The starting design is a 79-residue minibinder that lays its first helix across the strands of its target, a Streptomyces type II toxin-antitoxin system RelE/ParE family toxin. All structures and binding outcomes here are computed, not measured.

Target: MSRRRLQYAPPADQARDAMETALRTRFDAGMRRLADDPYGHGSAAIDKDRERREATVAGVVIRYYVSESVLTVTVVRIVYF

Starting design: EPNWEGLSEWEKEEASDMLAYVMILISLIESGHMPAPPKDLELAKKAKEELLNVKSFKEFKKVKKEFEEQIRKEAEKEQ

The predicted pose of the binder on its target:
Amino acid sequence: MSRRRLQYAPPADQARDAMETALRTRFDAGMRRLADDPYGHGSAAIDKDRERREATVAGVVIRYYVSESVLTVTVVRIVYF
Amino acid sequence: EPNWEGLSEWEKEEASDMLAYVMILISLIESGHMPAPPKDLELAKKAKEELLNVKSFKEFKKVKKEFEEQIRKEAEKEQ
């Protein structure tokens, strides 16, 4: 669980870089916790796909994939904040 | 640049999310940042090409499911 690699697709990475420093700091801390428990409270599967998830982290809504096969959490979209 | 004219706006969003995921996976494997079975790179590249060419959401779902199943099977072999 703590072994999952957290990665950002370029559009999500750009949105993360655009956050104010204080927000980005809280967001990054929350994302580390999410990577340790990517199915936990505050996360919901999108449609019937357990691996494609939506969560709110520090008030920021994200879409991400969890892969247990390759041990990744990949943020594909920051939806809004 | 994909031509997803047979997909609705929401379907294009899901296809775009999956394509982004697959492209990041390819990048991590090729750069050596993520250890992976040798076949995983081949599977990810095949999925990328298939995703770029889907003509319907049904095709998209089929490509996605097959990719996920094949990657899972490769992970099981390496364990």

On binder helix 1, E13, E14 and D17 form salt bridges with an arginine cluster, target R52, R63 and R77. Further along, binder Y21 rests against target Y65 and T74, among several nonpolar contacts. The following loop reaches target R5 and V70, while helix 3 passes target D49 and S69. Below, residues are the binder's unless marked as the target's.

## Variant 1

With Y to K at position 21 and I to V at position 24, is binding tightened or loosened?

Prediction: Greatly loosened, by the look of it. In the start, Y21 covers target Y65 and T74, and I24 meets target A9 and T74. The variant has no reliable placement. Trading a ring for a charge while shortening its neighbour probably spoils this packing.

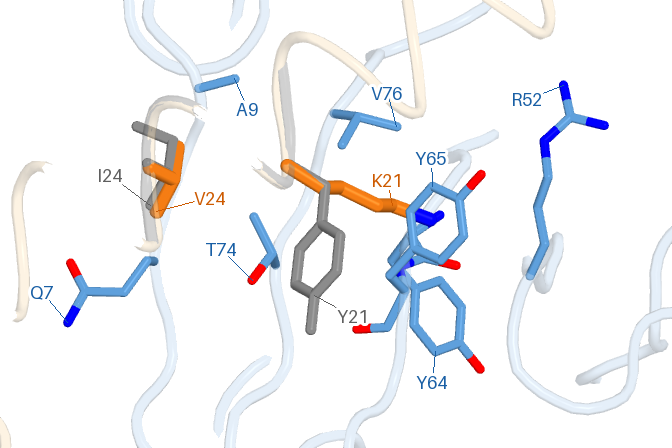
Substitutions at 21 and 24 overlaid on the earlier pose near target A9, Y65 and T74, with old side chains gray, new ones orange and target residues blue. Dashes in these pictures mark polar contacts in a single prediction; some don't hold up in repeat predictions, and the text doesn't count them.

## Variant 2

Are D to K at position 17 and A to S at position 75 deleterious to binding?

Prediction: Yes, severely. D17 pairs with target R52, R63 and R77, while A75 on helix 3 touches target S69. No dependable complex emerges after the substitutions. Lysine facing arginines suggests repulsion, although the serine may contribute.

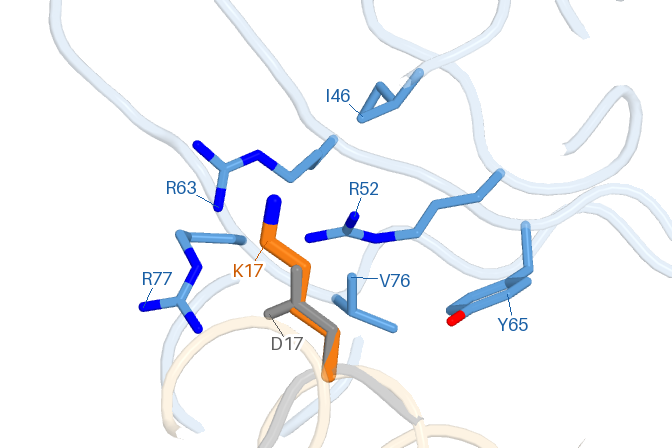
D to K at position 17, overlaid on the earlier pose near target R52, R63 and R77.

## Variant 3

Do W to K at position 10 and I to L at position 71 favour or disfavour binding?

Prediction: They favour it, and this becomes the running best. On helix 1, W10 has no steady partner, whereas K10 forms a salt bridge with target D47. On helix 3, either residue at 71 only grazes target S69 and V70, but R72 gains a backbone hydrogen bond to target S69. The charge pair plausibly helps, though neither substitution is tested alone.

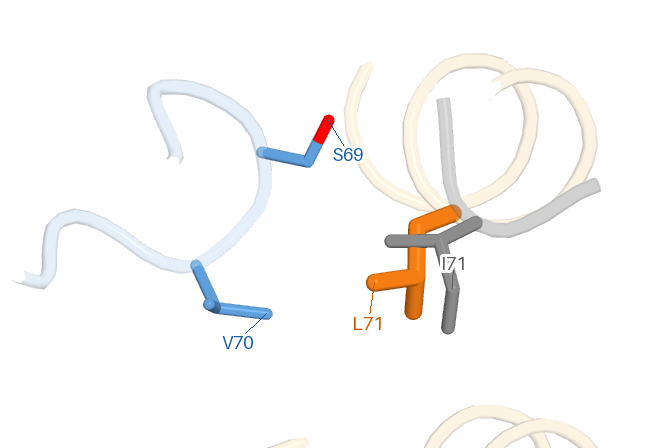
I to L at position 71, beside target S69 and V70.

## Variant 4

With H to Y at position 33 and D to V at position 40, does binding tighten or loosen?

Prediction: It appears to tighten, and both are carried forward. In the loop, H33's backbone hydrogen bond to target R5 gives way to Y33's light touch on target R5 and Q7. Position 40, on helix 2, skims target V70 before and after. Elsewhere, L71 settles against target S69. These contacts do not clearly explain the gain.

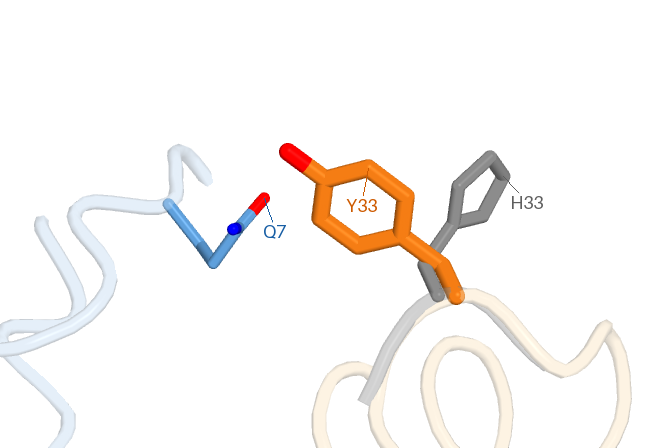
H to Y at position 33, beside target Q7.

## Variant 5

Are E to D at position 13 and E to K at position 14 deleterious to binding?

Prediction: Yes, strongly. E13 bridges to target R63, which the shorter aspartate hardly reaches. K14 relieves E14's like-charge approach to target D47 and D49 and pairs with the latter, but forfeits the salt bridge to target R52. Y21 also slips off target T74, hydrogen bonding to target S67 instead. The arginine pairings seem to outweigh what is gained.

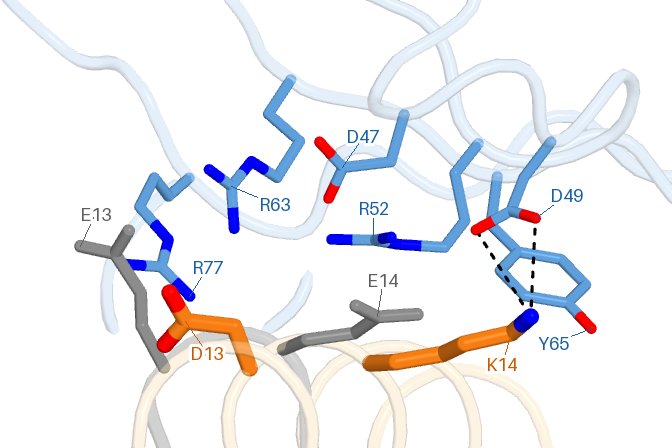
Substitutions at 13 and 14, near target D49, R52 and R63.

## Variant 6

Do L to F at position 71 and A to L at position 75 favour or disfavour binding?

Prediction: They heavily disfavour it. L71 and A75 sit against the loop carrying target S69 and V70. With both enlarged, the binder's position becomes uncertain, perhaps because helix 3 has little room there.

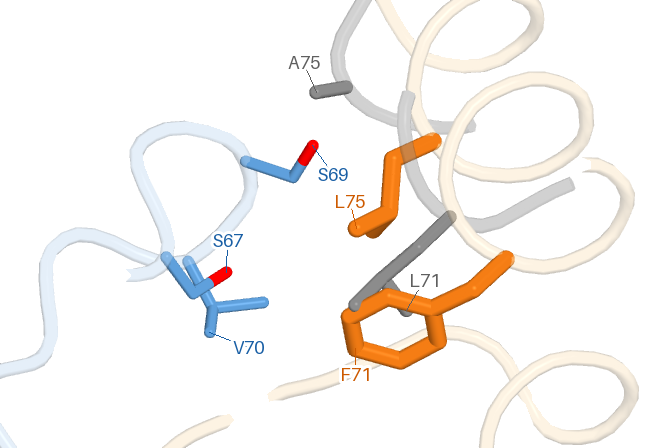
Substitutions at 71 and 75, near target S67, S69 and V70.

## Variant 7

With E to Q at position 13 and S to A at position 16, is binding tightened or loosened?

Prediction: Much loosened, it seems. Q13 still leans on target R77, but the salt bridge to target R63 becomes a hydrogen bond. Position 16 only brushes target R77 either way, so the lost charge is the likelier cause.

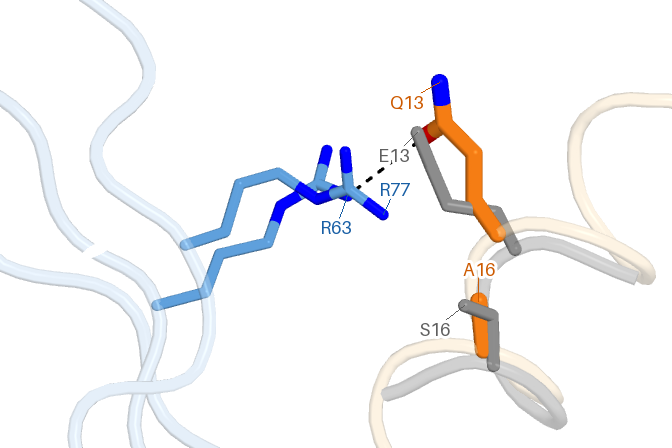
Substitutions at 13 and 16, near target R63 and R77.

## Variant 8

Are L to F at position 25 and Y to L at position 33 deleterious to binding?

Prediction: Yes, deleterious. F25 keeps leucine's contact with target V70, and L33 regains the backbone hydrogen bond to target R5 that Y33 lacks. However, I24 loses its packing against target P10 and T74. The larger ring may nudge helix 1, though the two substitutions cannot be separated.

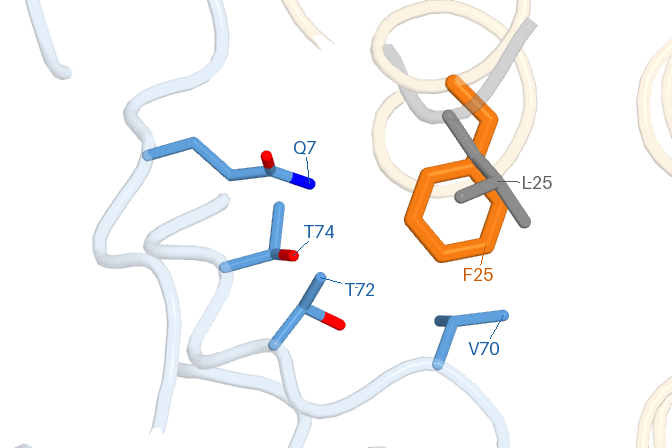
L to F at position 25, near target V70, T72 and T74.

## Variant 9

Do D to Q at position 17 and A to L at position 20 favour or disfavour binding?

Prediction: They sharply disfavour it. No convincing bound arrangement remains. Glutamine lacks the charge that D17 offers the target's arginines, and leucine may crowd the spot where A20 lightly meets target A9 and V76. Together with variant 2, this points to a need for an acid at 17.

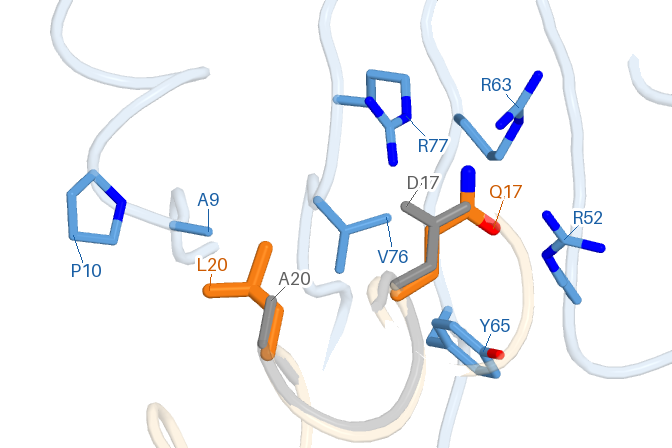
Substitutions at 17 and 20, overlaid on the earlier pose near target R63, V76 and R77.

## Variant 10

With Y to Q at position 21 and M to L at position 34, does binding tighten or loosen?

Prediction: It appears to loosen greatly. In the running best, Y21 lies on target Y65 and T74, and loop residue M34 on target R5. The variant cannot be placed with confidence. As in variant 1, losing the broad aromatic surface is a reasonable suspect.

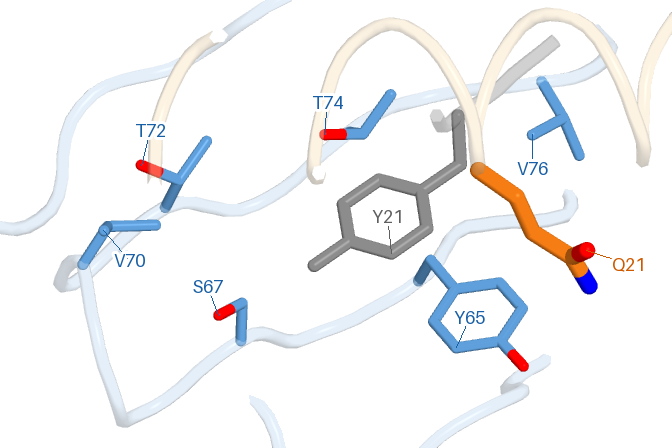
Y to Q at position 21, near target Y65 and T74.

## Variant 11

Is E to R at position 68 deleterious to binding?

Prediction: No; it is highly advantageous and joins the running best. E68 on helix 3 holds a negative charge close to target D49. Arginine instead forms salt bridges with target D49 and E51. Helix 1 adjusts too: D17 gains packing against target Y65, M18 trades its packing there for a backbone hydrogen bond, and I24 leaves target T74. This lone substitution earns the credit, most likely by turning repulsion into attraction.

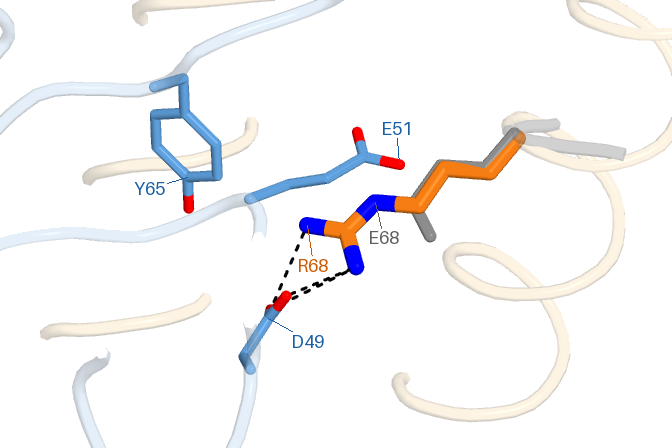
E to R at position 68, near target D49, E51 and Y65.

## Variant 12

Do L to A at position 25 and A to L at position 75 favour or disfavour binding?

Prediction: They strongly disfavour it. Beforehand, L25 only grazes target V70 and A75 nestles against target S69; afterwards the pose is unreliable. Leucine at 75 also features in variant 6, which strengthens the suspicion of crowding.

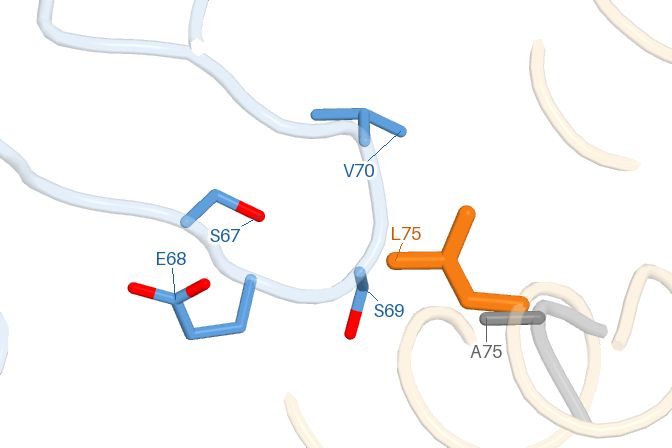
A to L at position 75, overlaid on the earlier pose near target S69 and V70.

## Variant 13

With Y to Q at position 21 and R to K at position 68, is binding tightened or loosened?

Prediction: Greatly loosened, apparently. The ring against target Y65 and T74 is gone, as is the arginine bridging target D49 and E51, and no trustworthy pose results. Lysine keeps the positive charge, so position 21 seems the more probable cause.

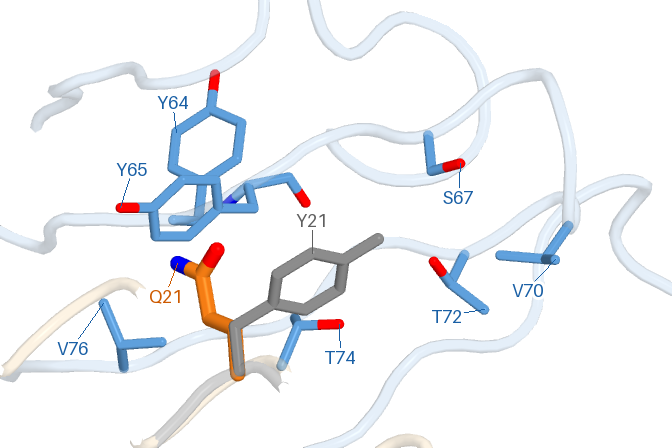
Y to Q at position 21, overlaid on the earlier pose near target Y65 and T74.

## Variant 14

Are Y to K at position 21 and M to H at position 34 deleterious to binding?

Prediction: Yes, severely. M34 in the running best fits against target R5, V70 and T72, while Y21 covers target Y65 and T74. The variant finds no clear seat, plausibly because more polar side chains suit these packing sites poorly.

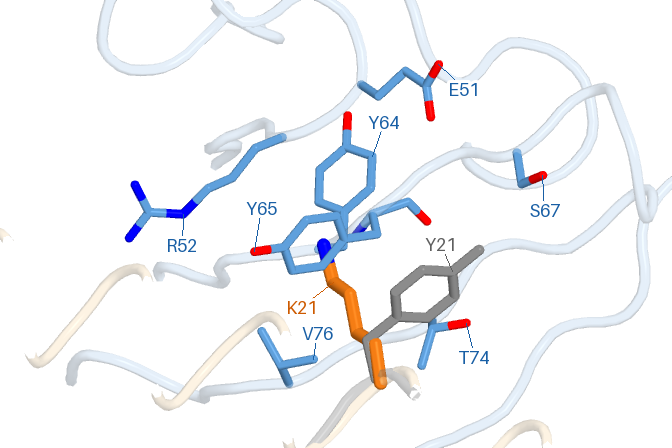
Y to K at position 21, overlaid on the earlier pose near target Y65 and T74.

## Variant 15

Do E to Q at position 13 and E to K at position 14 favour or disfavour binding?

Prediction: They disfavour it by a wide margin. The glutamates pair with target R63 and R52, and without them the binder's placement is doubtful. Like variants 5 and 7, this suggests that the target's arginines need acids within reach.

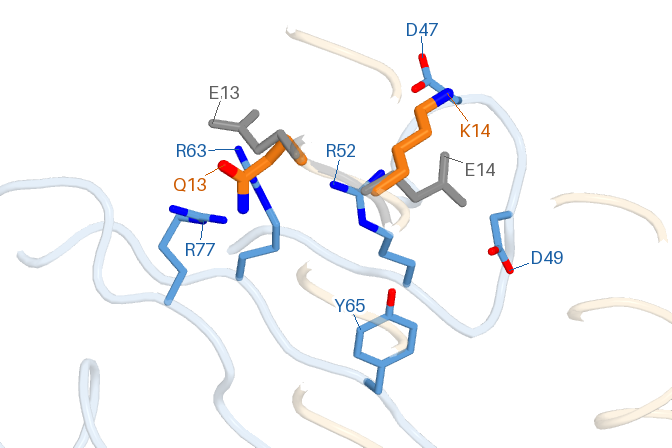
Substitutions at 13 and 14, overlaid on the earlier pose near target R52 and R63.

## Variant 16

With R to H at position 68 and A to T at position 75, does binding tighten or loosen?

Prediction: It loosens greatly, by the look of it. Histidine, shorter and mostly neutral, loses R68's salt bridges to target D49 and E51 and finds no steady partner. T75 keeps alanine's contact with target S69 and adds a hydrogen bond to its backbone. The missing charge pairs probably dominate.

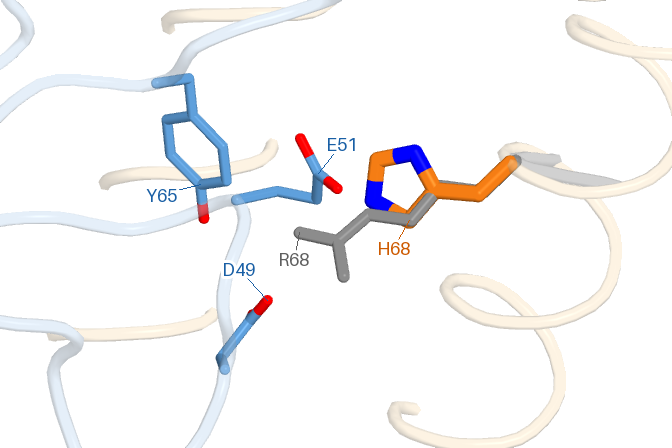
R to H at position 68, near target D49, E51 and Y65.

## What this target wants

The best design overall is variant 11, predicted to bind far better than the start, with a confidently modelled interface. It carries K10, Y33, V40, R68 and L71.

Final design: EPNWEGLSEKEKEEASDMLAYVMILISLIESGYMPAPPKVLELAKKAKEELLNVKSFKEFKKVKKEFREQLRKEAEKEQ

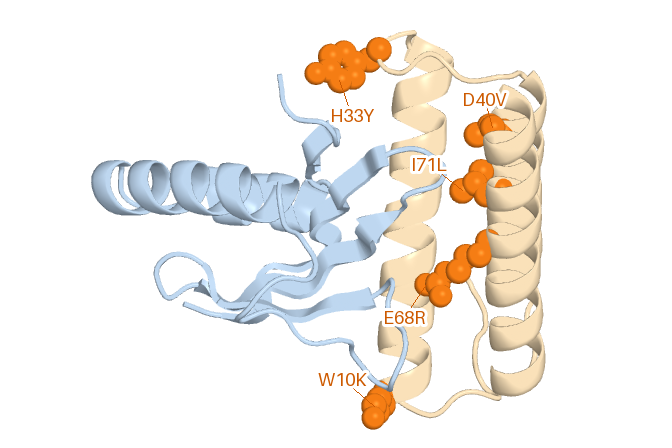
The final complex, with the target pale blue, the binder pale orange and side chains that differ from the start as orange spheres.

The predictions favour matching two charged patches. Acids at binder positions 13, 14 and 17 face target R52, R63 and R77, with glutamate's reach apparently useful at 13. Basic side chains at 10, 64 and 68 face target D47, D49 and E51. Arginine at 68 has the clearest support, as the only substitution tested alone.

For packing, the predictions favour keeping tyrosine at 21 against target Y65 and T74, methionine at 34, and a small alanine at 75 beside target S69. Y33, V40 and L71 come from favourable pairs, so their individual worth is unresolved. The changes to avoid, on these computed results, are neutralising or reversing the helix 1 acids, replacing the ring at 21 with a flexible polar chain, placing an acid at 68, and adding bulk where helix 3 meets the target's loop at S69.